Mutating a nanobody against PqqD

The target was coenzyme PQQ synthesis protein D (PqqD) from Pseudonocardiaceae.

Target sequence: MRVRASDISARTIGDETIVLSLSTSKYFTITGVGTRLFELLAEDRSLDDLVGAITSEYEIDADTARRDIEAFLGRLRDAELLH

Starting nanobody, numbered sequentially along the chain: EVQLVESGGGLVQPGGSLRLSCAASGRTFSIIIMAWYRQAPGKGRELVAGIIGYDTTAYADSVKGRFTISRDNAKNTLYLQMNSLRPEDTAVYYCVAVRRVRGRGFVVPELGLDYWGQGTLVTVSS

The two are predicted to dock like this:
Amino acid sequence: MRVRASDISARTIGDETIVLSLSTSKYFTITGVGTRLFELLAEDRSLDDLVGAITSEYEIDADTARRDIEAFLGRLRDAELLH
Amino acid sequence: EVQLVESGGGLVQPGGSLRLSCAASGRTFSIIIMAWYRQAPGKGRELVAGIIGYDTTAYADSVKGRFTISRDNAKNTLYLQMNSLRPEDTAVYYCVAVRRVRGRGFVVPELGLDYWGQGTLVTVSS
């Protein structure tokens, strides 16, 4: 899984990442752990890779992290932001 | 709330230029995205150009090199300089502003954070 690189523009301002998707004509605001996940998805990552990274960097158990990451990836997929 | 008023549309020949303006008023201090969308007859709205904050710009491929978006904070005004206009640029152009709401993890337009102007018509025809 990887964030689509073409036809998007993103900028981190404070603790948020703002995304413009030119191909879908949509915009998004990503905050908190989602900003870190979006950064990690600049390269190909598995769900296990993302869970491992988040549980090593944040005080969160693996089951909660997996559910939250799956929900976030679902939103990215619905927004057509994932390869 | 935020109010947006577009101006500068009109009839122009192919190869011509127009400058669109969008005056923002109301609760403008939290605006994080401003953008121009357009809607041609029988088509959906498309994002033409956007600016994140005051300096990060993005353009649809169809307008790159011809259109320039800019934002003047002192005047709370968004601009679109449109050069080398083509018949396919004919559309109603909408100014859009999106407010920043802290604590939201993922935001889509239908969540009520975006404000739209009434639109200004641009016609490119011989």
């Amino acid at each position: 899984m990887r964030v689509r690189a073409s036809d998007i523009s993103a900028r981190t301002i404070g603790d948020e990442t703002i995304v413009l998707s030119l191909s879908t004509s949509k915009y998004f605001t990503i905050t908190g752990v989602g900003t870190r996940l979006f950064e990690l998805l600049a390269e190909d990552r598995s769900l296990d890779d993302l869970v491992g990274a988040i549980t090593s960097e944040y005080e969160i158990d693996a089951d909660t992290a997996r559910r939250d990451i799956e929900a976030f990836l679902g939103r990215l997929r619905d927004a057509e932001l994932l390869h | 709330e935020v109010q947006l008023v577009e101006s500068g549309g009109g009839l122009v020949q192919p190869g011509g230029s127009l400058r669109l303006s969008c005056a923002a008023s109301g609760r403008t201090f939290s605006i994080i995205i401003m953008a121009w969308y357009r809607q041609a007859p029988g088509k959906g709205r498309e994002l033409v150009a956007g600016i994140i904050g005051y300096d990060t710009t993005a353009y649809a491929d169809s307008v790159k090199g011809r259109f320039t978006i800019s934002r003047d904070n002192a005047k709370n005004t968004l601009y679109l300089q449109m050069n080398s206009l083509r018949p396919e640029d004919t559309a109603v152009y909408y100014c859009v502003a999106v407010r920043r709401v802290r604590g939201r993890g993922f935001v889509v337009p239908e969540l009520g954070l975006d404000y739209w102007g009434q639109g200004t018509l641009v016609t490119v025809s011989s």

All structures were predicted, and binding outcomes were computed from their interfaces rather than measured.

Step 1 made Val101Thr/Gly103Tyr/Pro109Thr/Glu110Gly in the binder's CDR3. Pro109 lay against target Tyr27, Val101 and Gly103 grazed target Glu16, and Glu110 had no lasting contact. Predicted affinity hardly moved, so the starting design remained the incumbent, the best so far. Thr109 met target Lys26 and formed a backbone hydrogen bond with Tyr27, and Thr101 reached target Thr29, without net benefit.

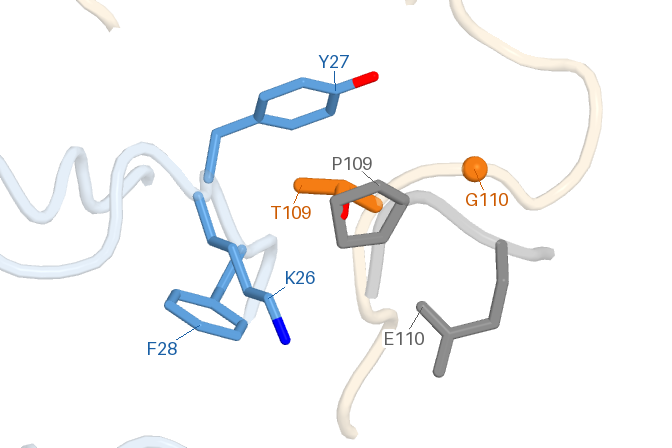
Pro109Thr/Glu110Gly beside target Lys26, Tyr27 and Phe28, with old side chains gray, new ones orange and target residues blue. Each close-up shows one of several predicted models, with close polar atoms joined by dashes; some don't hold up in repeat predictions, and the text doesn't count them.

Step 2 tried Ile33Leu/Arg102Leu. Ile33 in CDR1 touched target Ile18, Leu20 and Tyr27, while Arg102 in CDR3 formed a salt bridge with target Asp15. Predicted binding was about the same, and the incumbent stayed. Leu33 kept the same hydrophobic partners and Leu102 lost the bridge, which was perhaps dispensable.

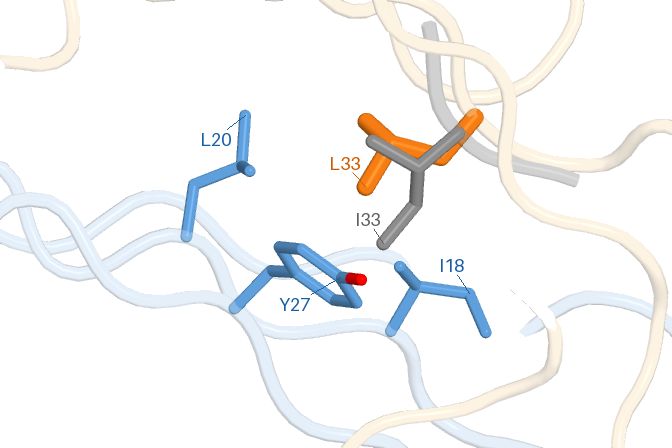
Ile33Leu beside target Ile18, Leu20 and Tyr27.

Step 3 introduced Phe106Ile/Pro109Tyr in CDR3. Phe106 occupied a largely hydrophobic patch of target Phe28, Ile30, Arg75, Leu76 and Ala79, and Pro109 rested on target Tyr27. Predicted affinity stayed level, and neither mutation was kept. Ile106 moved to target Val33 and Phe72, while Tyr109 and Val107 paired backbones with target Thr29 and Thr31, possibly compensating for the lost packing.

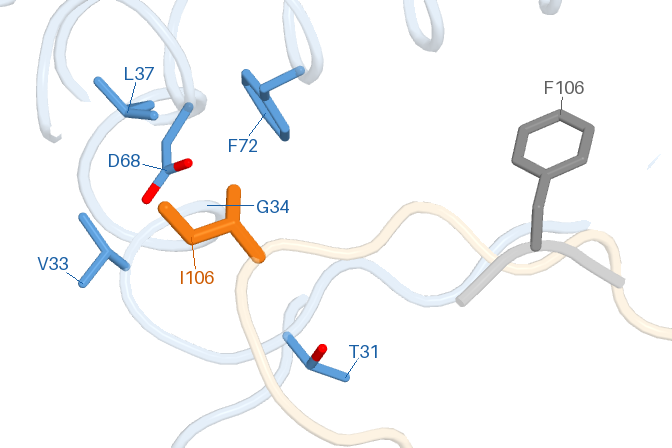
Phe106Ile near target Val33 and Phe72, with the old binder laid onto the new pose.

Step 4 made Ala58Gly in CDR2, where alanine brushed target Ser9, Leu20 and Leu22. The mutation was predicted to improve binding and entered the incumbent. Binder Thr57 gained a backbone hydrogen bond to target Ser9 and binder Phe106 reached target Leu81, although binder Thr56 lost its bond to target Arg11. Removing the methyl group may have let CDR2 settle against the target strand.

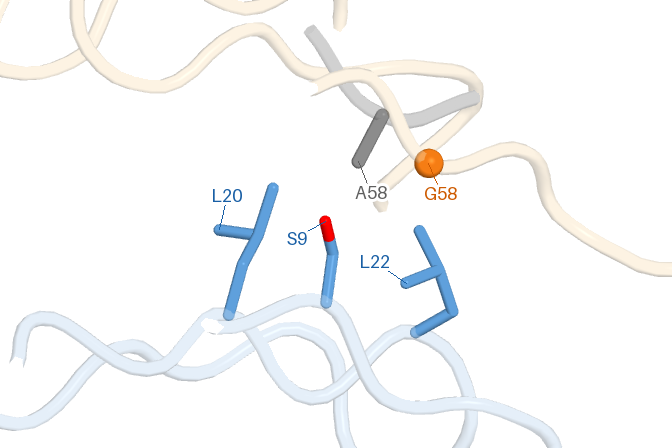
Ala58Gly beside target Ser9, Leu20 and Leu22.

Step 5 combined Gly53Leu/Phe106Gln/Val108Phe/Pro109Thr. Gly53 in CDR2 grazed target Arg11; in CDR3, Phe106 held the hydrophobic patch, Val108 touched target Phe28 and Pro109 touched target Tyr27. Predicted affinity increased, and all four were carried forward. In a shifted pose, Phe108 took over the patch, including target Phe72. The backbones of Gln106 and Thr109 bonded to target Thr31 and Thr29, and Leu53 met target Arg11 and Ile13. Relocating the aromatic ring probably let CDR3 both fill the patch and pair with the strand, though no mutation was isolated.

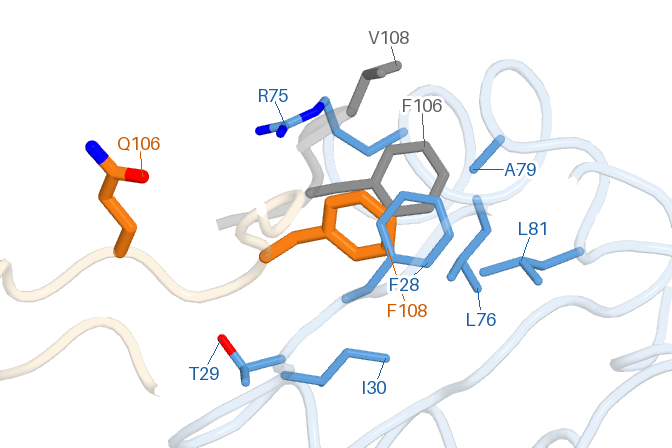
Val108Phe/Phe106Gln near target Phe28, Ile30, Arg75 and Leu76, with the old binder laid onto the new pose.

Step 6 made Ser30Asn/Arg102Asn, in CDR1 and CDR3. Neither old residue steadily touched the target in the incumbent's pose. The pair was predicted to improve binding and was adopted. Neither asparagine made steady contact either. Binder Ile52 and Leu53 gained packing on target Leu20 and Ile18, but the contacts offered no direct explanation.

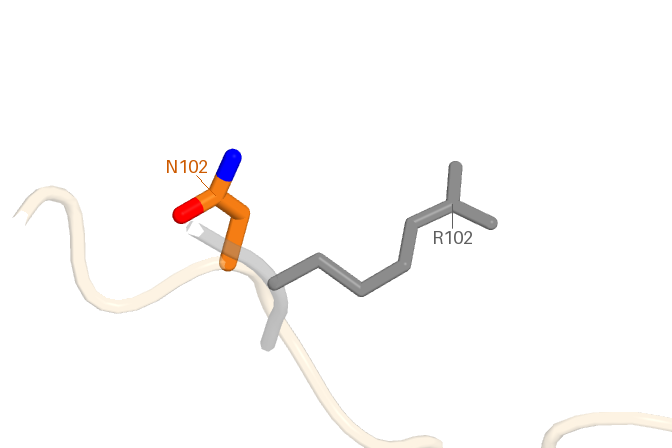
Arg102Asn, with no target residue close enough to be drawn.

Step 7 tested Ile52Tyr in CDR2, where isoleucine nestled among target Ser9, Ala10, Arg11, Ile18 and Leu20. Predicted affinity decreased sharply, and the incumbent stood. Of those partners Tyr52 retained only Ile18, and neighboring Leu53 lost target Ile13 and Ile18. The ring was probably too bulky for this snug site.

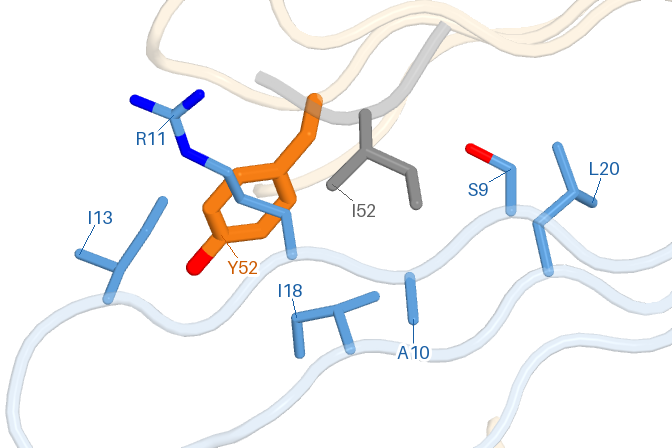
Ile52Tyr among target Ser9, Ala10, Arg11, Ile13, Ile18 and Leu20.

Step 8 introduced Gly103Asn/Leu113Asn at CDR3 positions lacking stable target contacts. An increase in predicted affinity made this the new incumbent. Asn113 lay against target Tyr27 and hydrogen-bonded to it, whereas Asn103 only skimmed target Thr31. The polar contact with the tyrosine was a plausible cause, but the mutations were not tested separately.

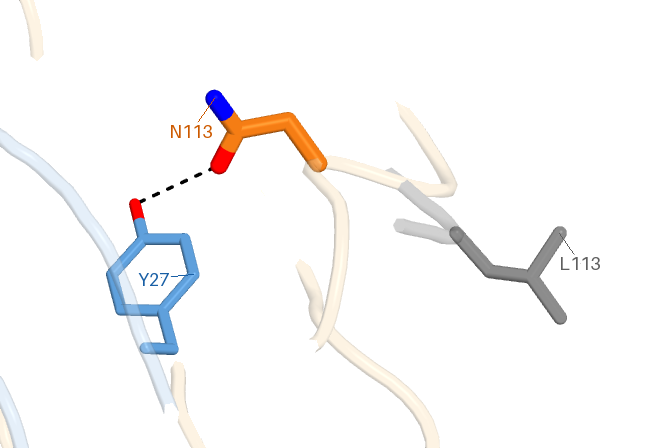
Leu113Asn beside target Tyr27, with the old binder laid onto the new pose.

Step 9 spanned all three CDRs with Ile33Tyr/Gly58Leu/Tyr59Trp/Thr109Asn. Ile33 touched target Ile18 and Tyr27, Gly58 and Tyr59 grazed target Leu22, and Thr109 paired with the backbone of target Thr29. The set was predicted to impair binding severely and was discarded. No reliable pose emerged, so crowding by the larger side chains could only be suspected.

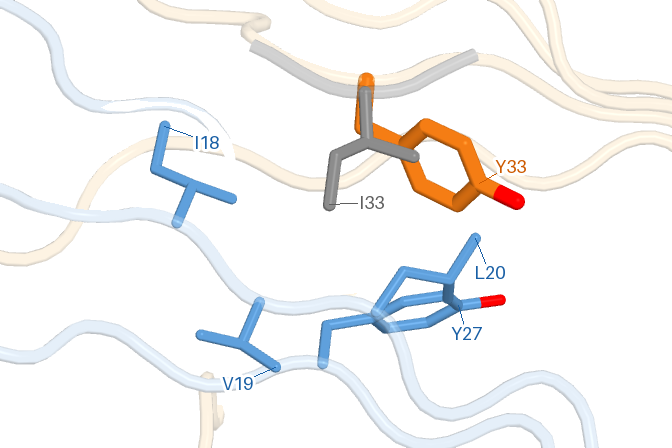
Ile33Tyr with target Ile18, Val19, Leu20 and Tyr27.

Step 10 made Leu111Tyr in CDR3. Leucine lay across target Tyr27, Phe28 and Thr29, sharing a backbone hydrogen bond with Tyr27. Predicted affinity decreased, so leucine stayed. Tyr111 preserved those contacts and even added a hydrogen bond to target Thr29, leaving the loss unexplained.

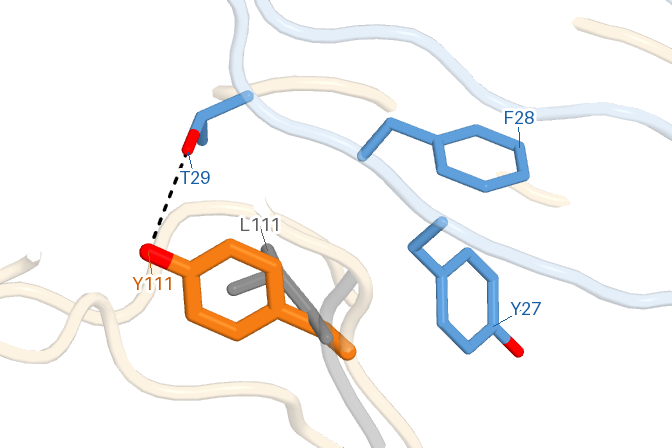
Leu111Tyr beside target Tyr27, Phe28 and Thr29.

Step 11 tried Leu111Gln, replacing the same leucine on the same target strand. This was predicted to impair binding and was dropped. Gln111 touched only target Tyr27, without the backbone bond, and binder Asn113 lost its hold on that tyrosine. A flexible polar side chain probably seated the loop less well than leucine.

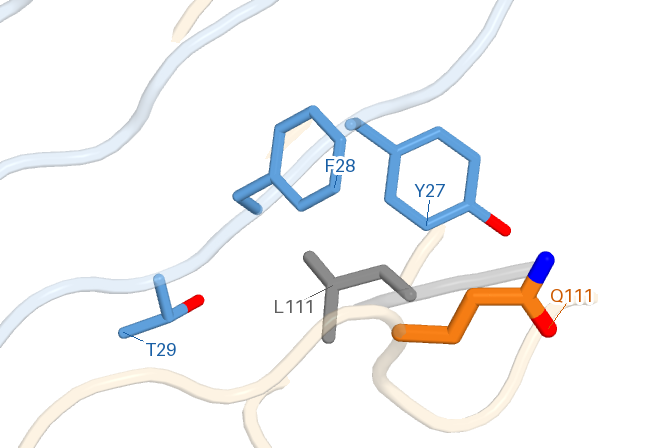
Leu111Gln beside target Tyr27, Phe28 and Thr29.

Step 12 made Phe108Met/Asn113Asp in CDR3, where Phe108 filled the hydrophobic patch and Asn113 engaged target Tyr27. Predicted binding was essentially unchanged, and the incumbent remained. Met108 covered the patch except for target Ala79 and Leu81, and Asp113 kept the hydrogen bond. Both replacements apparently preserved enough of the original chemistry.

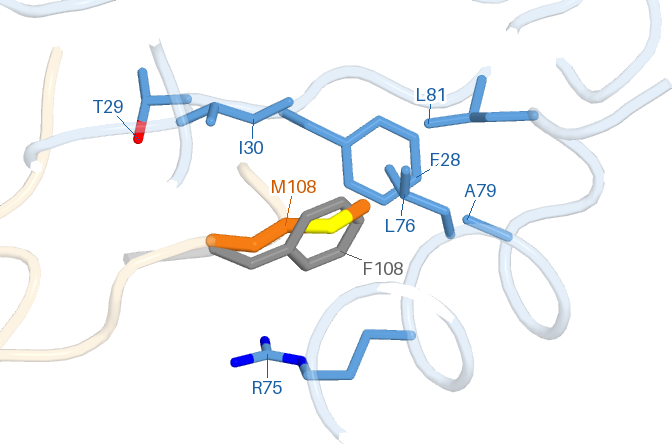
Phe108Met among target Phe28, Ile30, Arg75, Leu76, Ala79 and Leu81.

Step 13 tested Thr109Val, at the CDR3 residue paired with the backbone of target Thr29. Predicted affinity held steady, and threonine was retained. Val109 made the same bond, suggesting that the main chain mattered more here than the hydroxyl group.

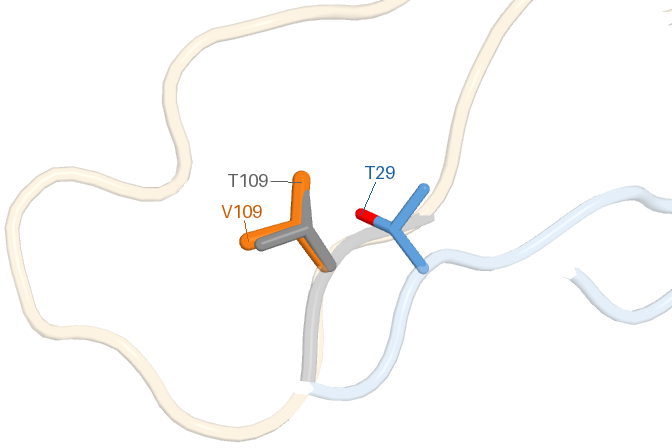
Thr109Val beside target Thr29.

Step 14 combined Leu53Lys/Tyr54Gly/Asp55Gly/Phe108Ile. In CDR2, Leu53 touched target Ile13 and Ile18, Tyr54 had no stable partner, and Asp55 formed a salt bridge with target Arg11; Phe108 held the patch. Predicted affinity decreased, and the set was rejected. Lys53 lost target Ile18, the salt bridge vanished, and Ile108 reached only target Phe28, Ile30 and Arg75. New hydrogen bonds to target Arg11 apparently did not compensate, though no single mutation could be blamed.

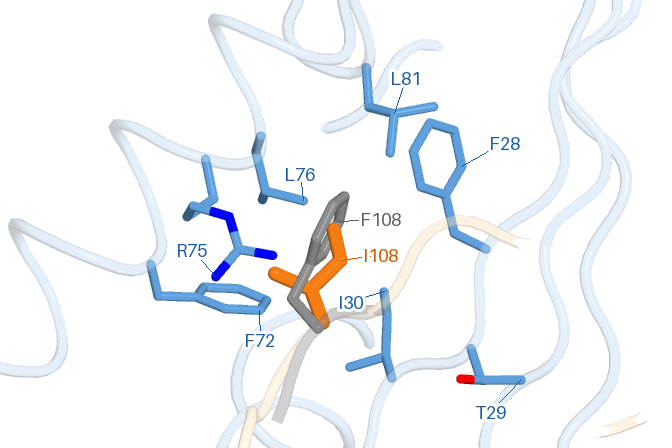
Phe108Ile among target Phe28, Ile30, Phe72, Arg75 and Leu76.

Step 15 introduced Val96Leu/Leu111Pro in CDR3. Val96 brushed target Tyr27, and Leu111 ran along target Tyr27 to Thr29. The pair was predicted to impair binding and was not kept. Both new residues touched target Tyr27, but its hydrogen bonds with binder positions 37, 111 and 113 disappeared. Proline lacks an amide hydrogen, so disrupted strand pairing was a likely contributor.

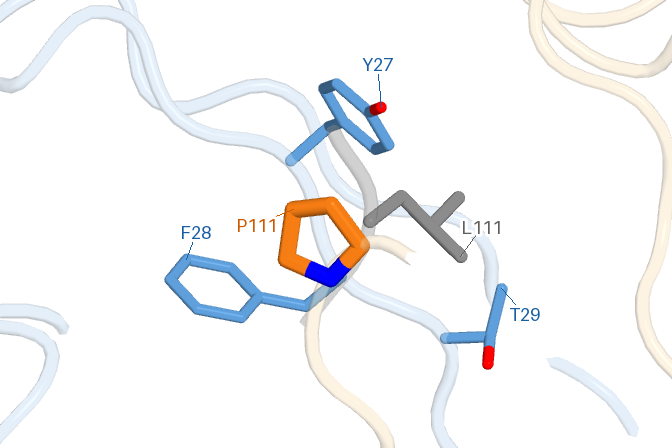
Leu111Pro beside target Tyr27, Phe28 and Thr29.

Step 16 made Asn103Gly/Gln106Leu/Phe108Val/Leu111Thr in CDR3. Asn103 grazed target Thr31, to which the Gln106 backbone bonded, while Phe108 held the patch and Leu111 the strand. With a decrease in predicted affinity, the incumbent stayed. Leu106 found target Phe72, but Val108 kept only target Phe28 and Arg75, and Thr111 scarcely reached target Tyr27. The shorter side chains probably left too much surface uncovered.

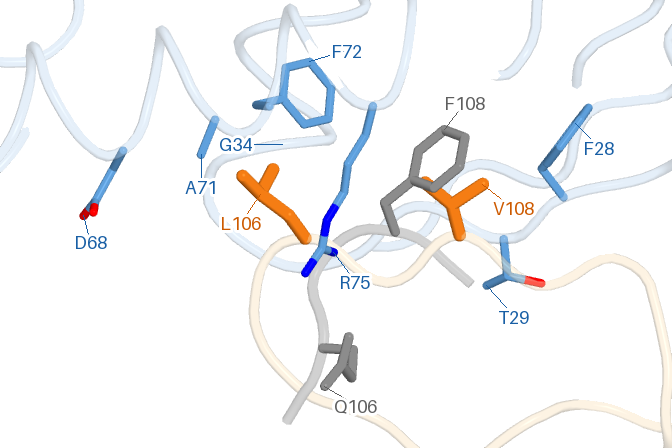
Phe108Val/Gln106Leu near target Phe28, Phe72 and Arg75.

Step 17 tried Phe108Met alone, replacing the ring in the hydrophobic patch. Predicted binding was comparable, and phenylalanine stayed. Met108 lost target Phe72, Ala79 and Leu81 but held Phe28, Ile30, Arg75 and Leu76, suggesting that hydrophobic reach mattered more than aromaticity.

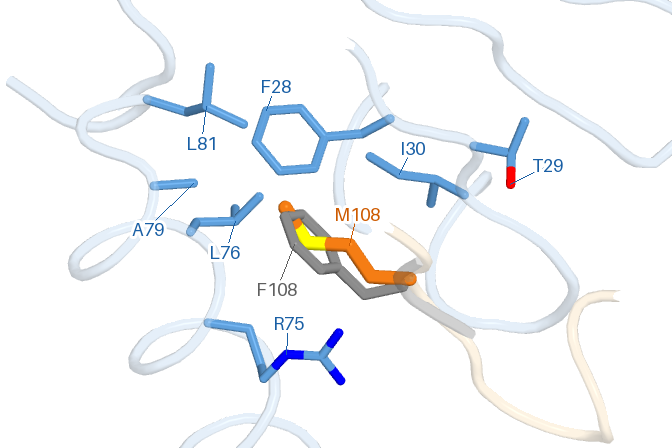
Phe108Met alone, among target Phe28, Ile30, Arg75 and Leu76.

The best design was the incumbent from step 8, predicted to bind far better than the start. It carried Ser30Asn/Gly53Leu/Ala58Gly/Arg102Asn/Gly103Asn/Phe106Gln/Val108Phe/Pro109Thr/Leu113Asn.

Final sequence: EVQLVESGGGLVQPGGSLRLSCAASGRTFNIIIMAWYRQAPGKGRELVAGIILYDTTGYADSVKGRFTISRDNAKNTLYLQMNSLRPEDTAVYYCVAVRRVNNRGQVFTELGNDYWGQGTLVTVSS

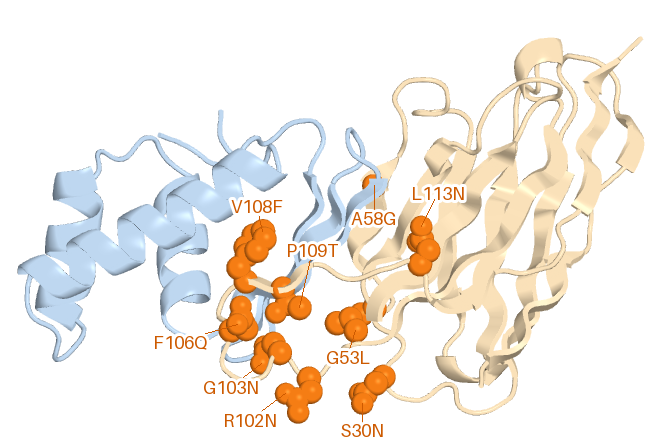
The final complex, with the target pale blue, the binder pale orange and side chains that differ from the start as orange spheres.

The predictions favored a CDR3 whose backbone paired with target Tyr27, Thr29 and Thr31, anchored by a large hydrophobic side chain at binder position 108, phenylalanine or methionine, against target Phe28, Ile30, Arg75 and Leu76. Along that loop they preferred leucine at 111, accepted threonine or valine at 109, and supported a hydrogen-bonding partner for target Tyr27 at 113. In CDR2 they favored isoleucine at 52 and glycine at 58, with less direct support for Leu53 against target Ile13 and Ile18 and for Asp55 opposite target Arg11. They disfavored tyrosine at binder position 52 strongly, and tyrosine or glutamine at 111. Isoleucine or valine at 108, proline or threonine at 111, and added bulk at 33, 58 and 59 also looked worth avoiding, although these were seen only alongside other mutations.